The starting design is a nanobody that sits against a helix of a GIY-YIG nuclease family protein from Sutterella.

The target sequence is: MKLGSLTFKDNYGKTYPFGVYSKNTRFKAVVAIYAFLTTDNHVLYIGQTTDLSTRFNDHHKWNEASRLGFEKIAVCTQVTLLMLDVVERRLIEHYRPRCNELLRP

The starting nanobody is: EVQLVESGGGLVQTGDSLRLSCAASGSDLGFYVSAWFRQAPGKQRELVARVFGEDNTGYADFAKVRFTISRDTAKQTVYLQMSSLRPEDTAVYYCAVLVKDDEYWGQGTQVTVSS

The predicted pose of the binder on its target:
Amino acid sequence: MKLGSLTFKDNYGKTYPFGVYSKNTRFKAVVAIYAFLTTDNHVLYIGQTTDLSTRFNDHHKWNEASRLGFEKIAVCTQVTLLMLDVVERRLIEHYRPRCNELLRP
Amino acid sequence: EVQLVESGGGLVQTGDSLRLSCAASGSDLGFYVSAWFRQAPGKQRELVARVFGEDNTGYADFAKVRFTISRDTAKQTVYLQMSSLRPEDTAVYYCAVLVKDDEYWGQGTQVTVSS
């Protein structure tokens, strides 16, 4: 179920349109950048996928993000395969999501 | 405008090696992403390998061990070194680059691997 829209930003002045969906939404098989959000739109994780329809089956950060209040999934489909790495890196650099950190003391 | 020209394709035997080249012209700007894709008859185009930024490489699972993407920035050329080739690698191979926010694609070069 679509809950709304958000505009994500990077550090280079570019913006990205995201649709916001409930945590249990079933997605189509599309190339996308996605984010795990709290109810107040705090960004907990940013990832990429070539197939969104299967990406959340046993996702490695699902439980960690849920413990931190993950309730919504934001999705940007206005990306190509060539753009995935660039956009993911730029958004992670901007938002510094807690669940994208490799190590925490 | 960037133009990409692939070369190095051809007919080879199972187990052979082949190096594909992709020469860029029309701009002296560095490429932010450089990539190789392939498309076999009746199949969808799929990523083979890309290099992102200076040295950040990534590969499709089928390519991880056998293929290497590299780049010579002085020559504005992207390479795909393919080894241990198999019949299932038969496809048209396409070079693609991202310059700022613009994608550019080559015409493709045929690679055919016989048994």
């Amino acid at each position: 179920m679509k809950l709304g829209s958000l505009t994500f930003k990077d550090n280079y002045g570019k913006t990205y349109p995201f649709g916001v969906y409930s945590k249990n939404t079933r997605f189509k098989a599309v190339v996308a950048i996605y984010a795990f959000l709290t109810t107040d739109n705090h960004v907990l994780y940013i990832g990429q996928t070539t197939d969104l329809s299967t990406r959340f089956n046993d996702h490695h950060k699902w439980n960690e993000a849920s413990r931190l209040g993950f309730e919504k999934i934001a999705v940007c489909t206005q990306v190509t395969l060539l753009m995935l790495d660039v956009v993911e890196r730029r958004l992670i650099e901007h938002y510094r999501p807690r669940c994208n950190e490799l190590l925490r003391p | 405008e960037v133009q990409l020209v692939e070369s190095g394709g051809g007919l080879v035997q199972t187990g052979d090696s082949l190096r594909l080249s992709c020469a860029a012209s029309g701009s002296d700007l560095g490429f932010y992403v450089s990539a190789w894709f392939r498309q076999a008859p009746g199949k969808q185009r799929e990523l083979v390998a890309r290099v992102f930024g200076e040295d950040n490489t990534g590969y499709a699972d089928f390519a991880k061990v056998r293929f290497t993407i590299s780049r010579d920035t002085a020559k504005q050329t992207v390479y795909l070194q393919m080894s241990s080739l198999r019949p299932e690698d038969t496809a048209v191979y396409y070079c693609a680059v991202l310059v700022k926010d613009d994608e550019y694609w080559g015409q493709g070069t045929q690679v055919t691997v016989s048994s």

Residues are numbered sequentially along each chain, not by an antibody scheme. All structures and outcomes here are computed, and real binding may differ.

The target's Leu82 lies among the binder's Val33, Phe37, Ala96, Leu98 and Glu103, with framework residue Phe37 also touching target Leu81. Further along the helix, binder Tyr32 in CDR1 rests on Val86, while in CDR2 Phe52 lies across Asp85, Val86 and Arg89, and Arg50 forms a salt bridge with Asp85. From CDR3, Asp101 pairs with target Lys14, and Glu103 hydrogen-bonds to target Thr80.

The first variant carries L29P, at a CDR1 leucine with no lasting target contact. Predicted affinity is about the same, so the starting design remains the running best. Pro29 makes no steady contact either, and the loop seems to tolerate its more restricted backbone.

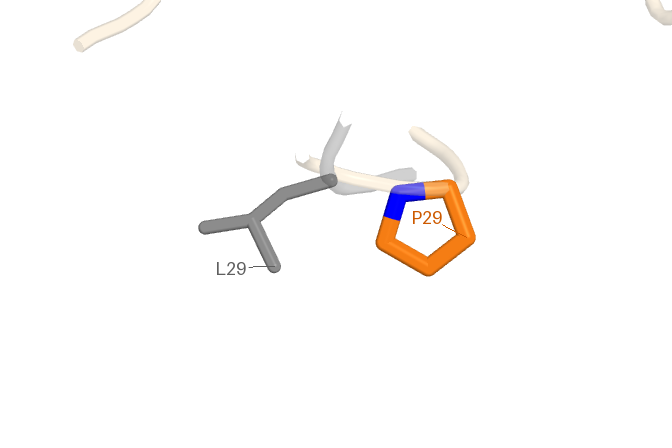
L29P is shown with no target residue near enough to draw; close-ups have the old side chain in gray, the new in orange and any target residues in blue. Only one of the repeated predictions is pictured each time, with dashes for its possible hydrogen bonds; the discussion ignores those that don't recur across predictions.

Next come V33I, F52Q and E103S. Binder Val33 touches Leu82, Phe52 covers Asp85, Val86 and Arg89, and Glu103 meets Thr80 and Leu82. This variant underperforms in silico. It cannot be placed reliably on the target, so its contacts are unknown. Losing the aromatic ring or shortening the side chain that reaches Thr80 could each contribute.

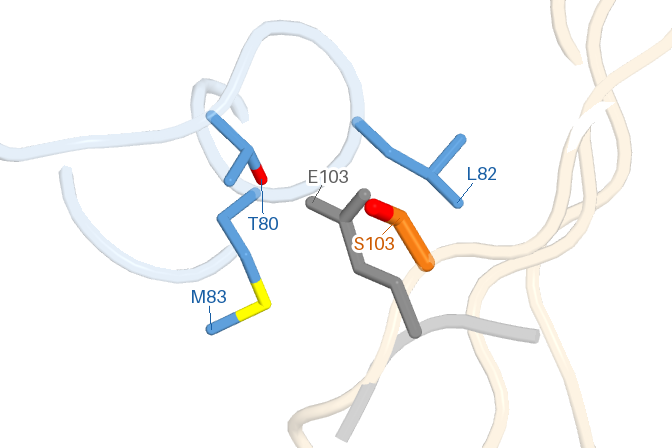
E103S is shown beside target Thr80, Leu82 and Met83.

Another variant combines A35W, F52H and L98I. In the binder, Ala35 of CDR1 grazes Leu82, Leu98 rests against it, and Phe52 lies along the helix. The combination is predicted to bind worse. Its pose is uncertain. Tryptophan may be too bulky for the alanine's place, though the three effects cannot be separated.

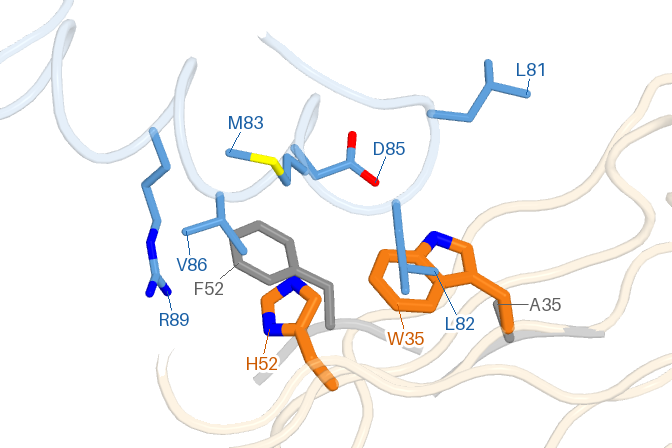
F52H and A35W are overlaid on the earlier design's pose, near target Leu81, Leu82, Asp85, Val86 and Arg89.

E103D alone shortens the binder glutamate that hydrogen-bonds to Thr80 and touches Leu82. Predicted affinity is lower, and no dependable pose emerges. Aspartate keeps the charge but has one methylene fewer, which suggests that reach matters here as well as acidity.

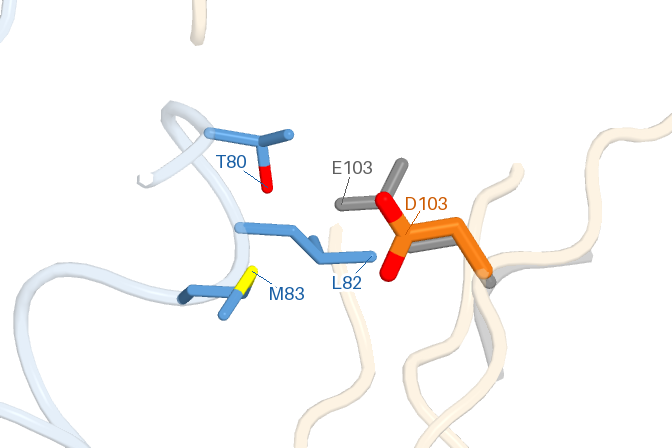
E103D is superimposed on the earlier pose, with target Thr80, Leu82 and Met83.

L98Y replaces a CDR3 leucine whose target partner is Leu82. The variant outperforms the starting design in silico and becomes the running best. Tyr98 keeps that contact and extends to Met83 and Val86, while binder Trp105 now also meets Leu82. The broad ring plausibly covers more of the helix's nonpolar face.

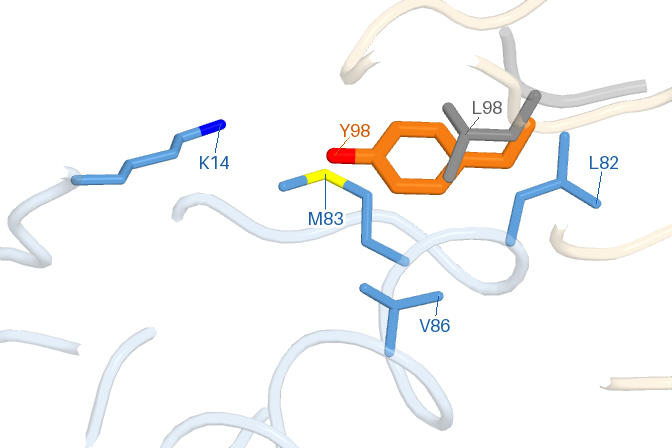
L98Y is shown with target Lys14, Leu82, Met83 and Val86.

On that background, R50H, A96L and Y98Q alter the binder's salt bridge to Asp85, its alanine against Leu82 and its new tyrosine over Leu82, Met83 and Val86. Together they are predicted to destabilize the complex severely. With no trustworthy pose, reasons must come from chemistry: histidine is shorter than arginine and mostly neutral, leucine may crowd Leu82, and glutamine offers less nonpolar surface.

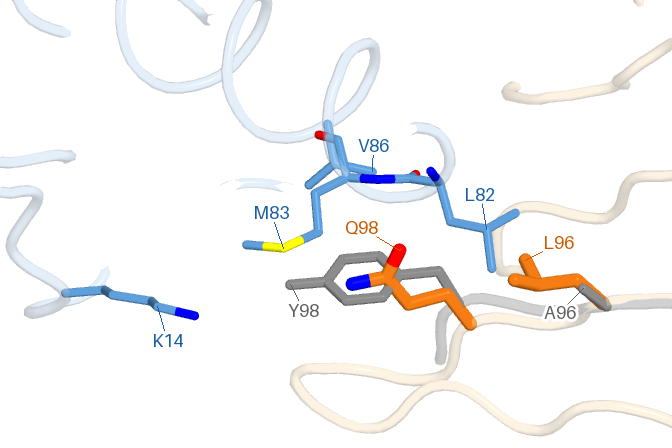
Y98Q and A96L are laid onto the earlier pose beside target Lys14, Leu82, Met83 and Val86.

Y32E, D55E and G58R change the binder tyrosine on Val86 and two CDR2 residues without steady contacts. This variant is predicted to bind better, and all three mutations are carried forward. Glu32 still touches Val86 and adds salt bridges to target Arg89 and Arg90. Glu55 has no regular partner, and Arg58 only brushes target Gln48. Matching the positive end of the helix with an acid is the likeliest explanation, although Y32E is not tested alone.

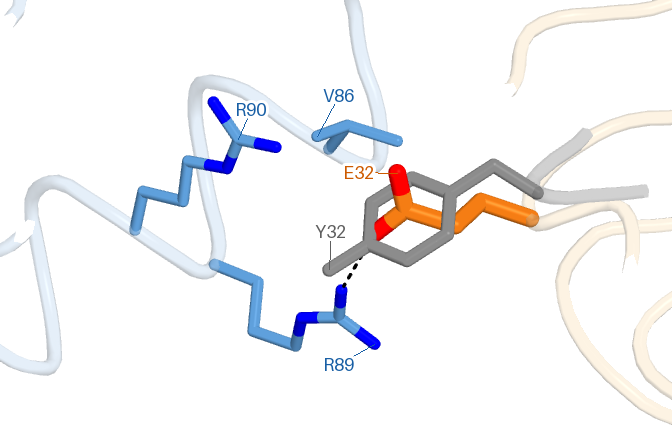
Y32E is shown with target Val86, Arg89 and Arg90.

The next variant brings together D28T, L29P, F52P and G53R. Of the old binder residues, only Phe52 has consistent contacts, with Asp85, Val86 and Arg89. Predicted affinity is higher, making this the running best. Pro52 touches just Asp85, and the other three new residues have no steady partners. Elsewhere in the binder, Arg50 gains a hydrogen bond to Gln48 and Arg58 a salt bridge to Asp85, although Glu55 comes near that same negative charge. CDR2 may have settled so that its arginines engage better, outweighing the lost ring.

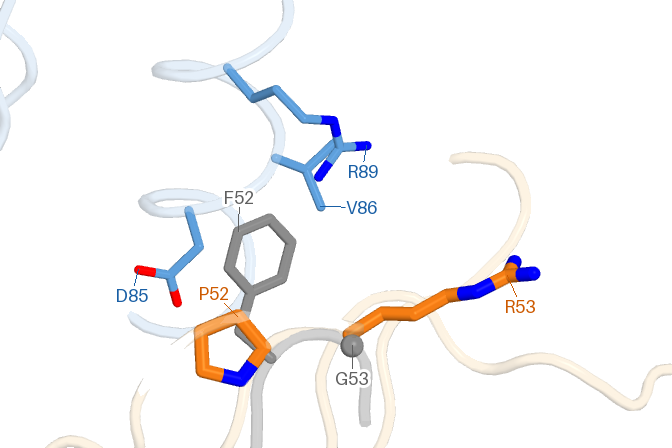
F52P and G53R are shown near target Asp85, Val86 and Arg89.

Y98V puts a small branched side chain in place of the binder tyrosine spanning Leu82, Met83 and Val86. Predicted affinity is essentially unchanged, and the running best keeps Tyr98. Val98 touches Leu82 and Met83 but not Val86, and binder Arg50 picks up Leu81. The ring therefore seems dispensable in this background. Contact with Met83, which tyrosine and valine share and the original leucine lacks, may matter more than size.

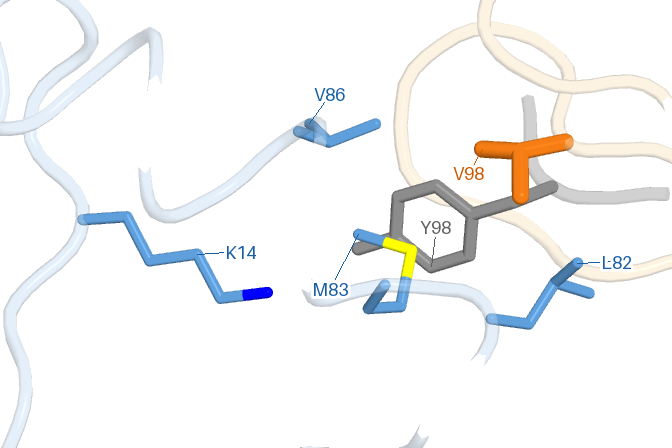
Y98V is shown with target Lys14, Leu82, Met83 and Val86.

E32I, P52R, A96F and V97L span all three CDRs. Binder Glu32 currently touches Val86 and pairs with Arg89, Pro52 rests on Asp85, Ala96 meets Leu82, and Val97 grazes it. The variant underperforms badly in silico. Its placement is unresolved, but isoleucine cannot form a salt bridge, and phenylalanine may not fit at position 96.

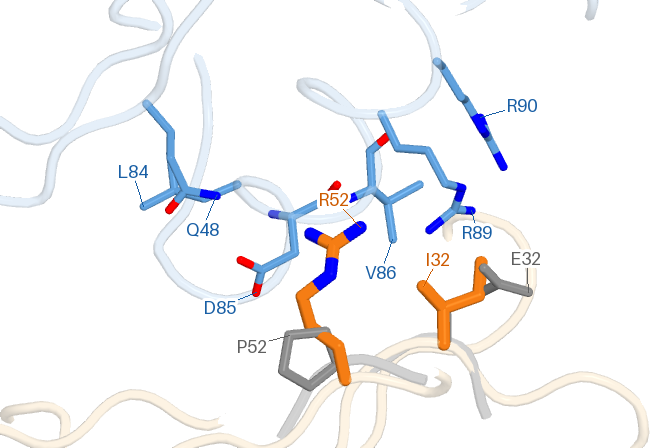
P52R and E32I are overlaid on the earlier pose, with target Gln48, Asp85, Val86, Arg89 and Arg90.

In V33L, P52S and E55D, the binder residues replaced are a valine lightly touching Leu82, Asp85 and Val86, the proline on Asp85, and the glutamate near that aspartate. Predicted affinity is far lower. There are no reliable contacts to explain so large a drop from modest changes. Serine might loosen CDR2, or leucine might crowd the helix.

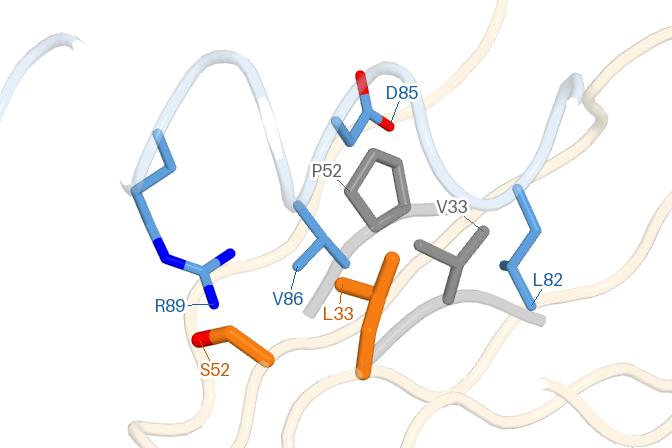
V33L and P52S are shown with target Leu82, Asp85, Val86 and Arg89.

A35V, R50V, P52L and V97A follow. Binder Ala35 and Val97 both skim Leu82, Pro52 touches Asp85, and Arg50 bonds to both Gln48 and Asp85. This set is predicted to bind much worse and has no well-defined pose. Valine can supply neither of the arginine's polar interactions, a plausible cost alongside any change in loop shape.

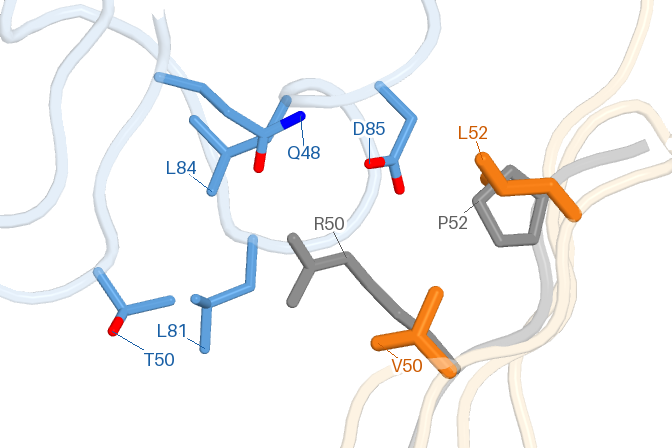
R50V and P52L are placed on the earlier pose among target Gln48, Thr50, Leu81, Leu84 and Asp85.

Another variant carries V33D, R58Y, Y98H and D101E. In the running best, Val33 lightly touches the helix, Arg58 pairs with target Asp85, Tyr98 covers Leu82, Met83 and Val86, and Asp101 pairs with target Arg90. The mutations are predicted to destabilize the complex greatly. The new geometry is uncertain, but an acid at position 33 would probably sit near nonpolar residues and Asp85, just as a positive partner of Asp85 is removed.

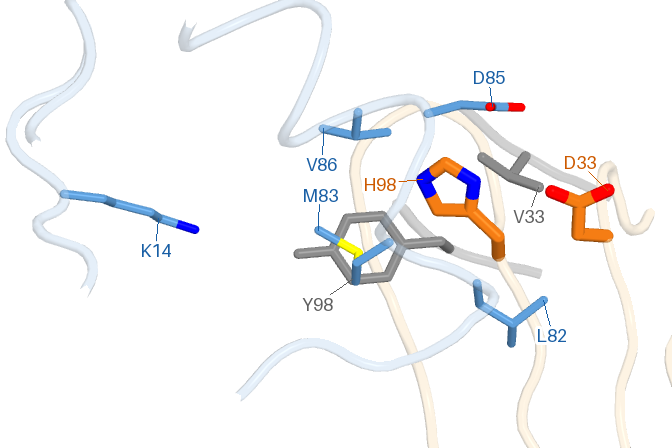
Y98H and V33D are shown with target Lys14, Leu82, Met83, Asp85 and Val86.

E32N, V33I and R50F replace the binder glutamate paired with Arg89, its neighbor at the helix surface, and the arginine bonded to Gln48 and Asp85. Predicted affinity falls sharply, with no credible pose. Charged partners for both Arg89 and Asp85 disappear at once, which could account for the decline.

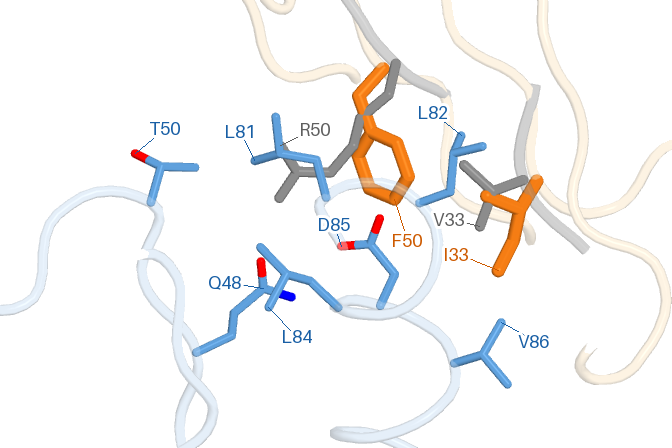
R50F and V33I are superimposed on the earlier pose, near target Gln48, Leu81, Leu82, Asp85 and Val86.

With E32D, Y98N and D101N, the changes fall on the binder acids paired with Arg89 and Arg90 and on the tyrosine over the nonpolar patch. The variant underperforms by a wide margin in silico. Its contacts cannot be read with confidence. A shorter acid may reach Arg89 poorly, while the asparagines remove a charge at 101 and nonpolar surface at 98.

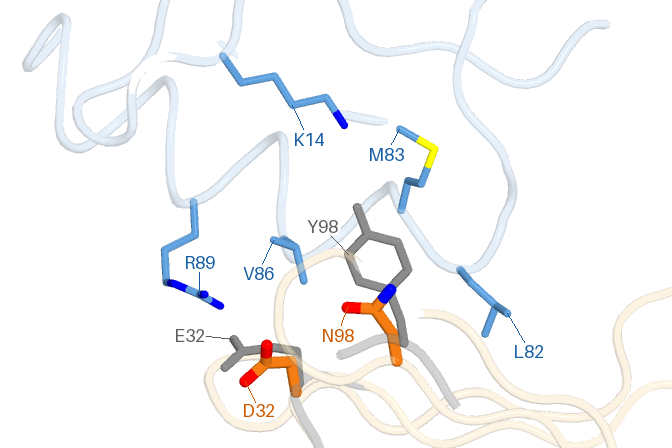
Y98N and E32D are laid onto the earlier pose with target Lys14, Leu82, Met83, Val86 and Arg89.

A96L, Y98T and E103K all change CDR3 residues that touch target Leu82, including the glutamate bonded to Thr80. The result is predicted to bind far worse, and its position on the target is unclear. Extra bulk at 96 and charge reversal at 103 are both reasonable suspects.

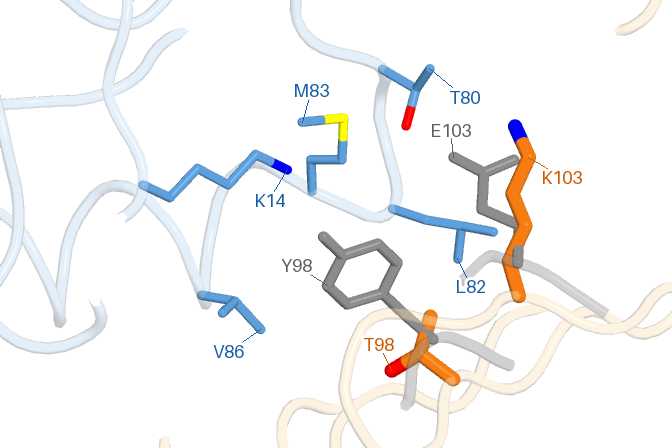
E103K and Y98T are overlaid on the earlier pose beside target Lys14, Thr80, Leu82, Met83 and Val86.

A96Y changes only the binder alanine lying against Leu82. Predicted affinity is much lower. No reliable pose is found, but here a single mutation is responsible. There is probably little room beside Leu82, a reading that also fits the combinations containing leucine or phenylalanine at 96.

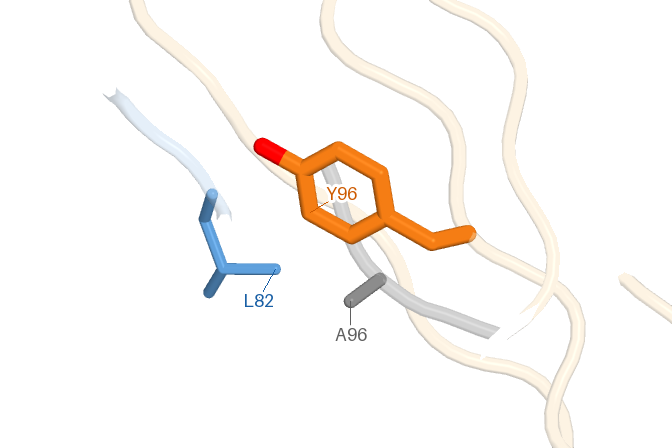
A96Y is shown next to target Leu82.

F31I, T57A and D102E alter one residue in each CDR, none in steady contact with the target. This variant outperforms the running best in silico and replaces it. The new residues make no steady contacts either, so the interface offers no direct explanation for the gain.

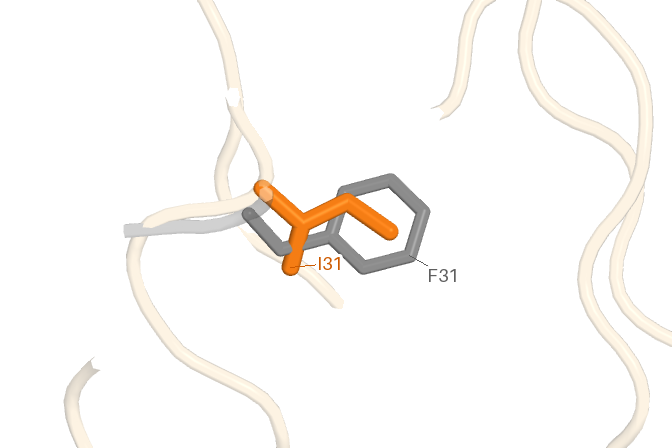
F31I is shown with no target residue close enough to draw.

That variant is the best overall, with a confidently modelled interface and a predicted affinity far above that of the start. It carries D28T, L29P, F31I, Y32E, F52P, G53R, D55E, T57A, G58R, L98Y and D102E.

Its sequence is: EVQLVESGGGLVQTGDSLRLSCAASGSTPGIEVSAWFRQAPGKQRELVARVPREENARYADFAKVRFTISRDTAKQTVYLQMSSLRPEDTAVYYCAVYVKDEEYWGQGTQVTVSS

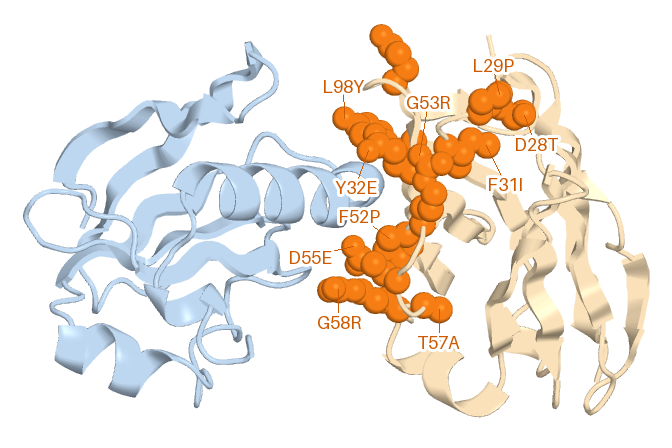
The whole final complex is shown with the target in pale blue, the binder in pale orange and the side chains that differ from the start as orange spheres.

The predictions favor a binder that fits closely around the target helix's nonpolar face. Binder Phe37, Ala96, Tyr98, Glu103 and Trp105 surround Leu82, while Phe37 and Leu47 cover Leu81. Single mutations give the clearest guidance: keep position 96 small, keep the reach of glutamate at 103 for Thr80, and give 98 a side chain with nonpolar surface that meets both Leu82 and Met83, as tyrosine and valine do.

Around that center, the predictions favor complementary charges. Binder Glu32 and Asp101 face the target's Arg89, Arg90 and Lys14, while binder Arg50 and Arg58 engage Asp85 and Gln48 from a CDR2 containing Pro52. The models disfavor variants that remove these charges, replace Pro52 or Val33, or put a smaller polar residue at 98. Those mutations come only in combinations, so each is a softer warning than those against a large ring at 96 or a shortened acid at 103.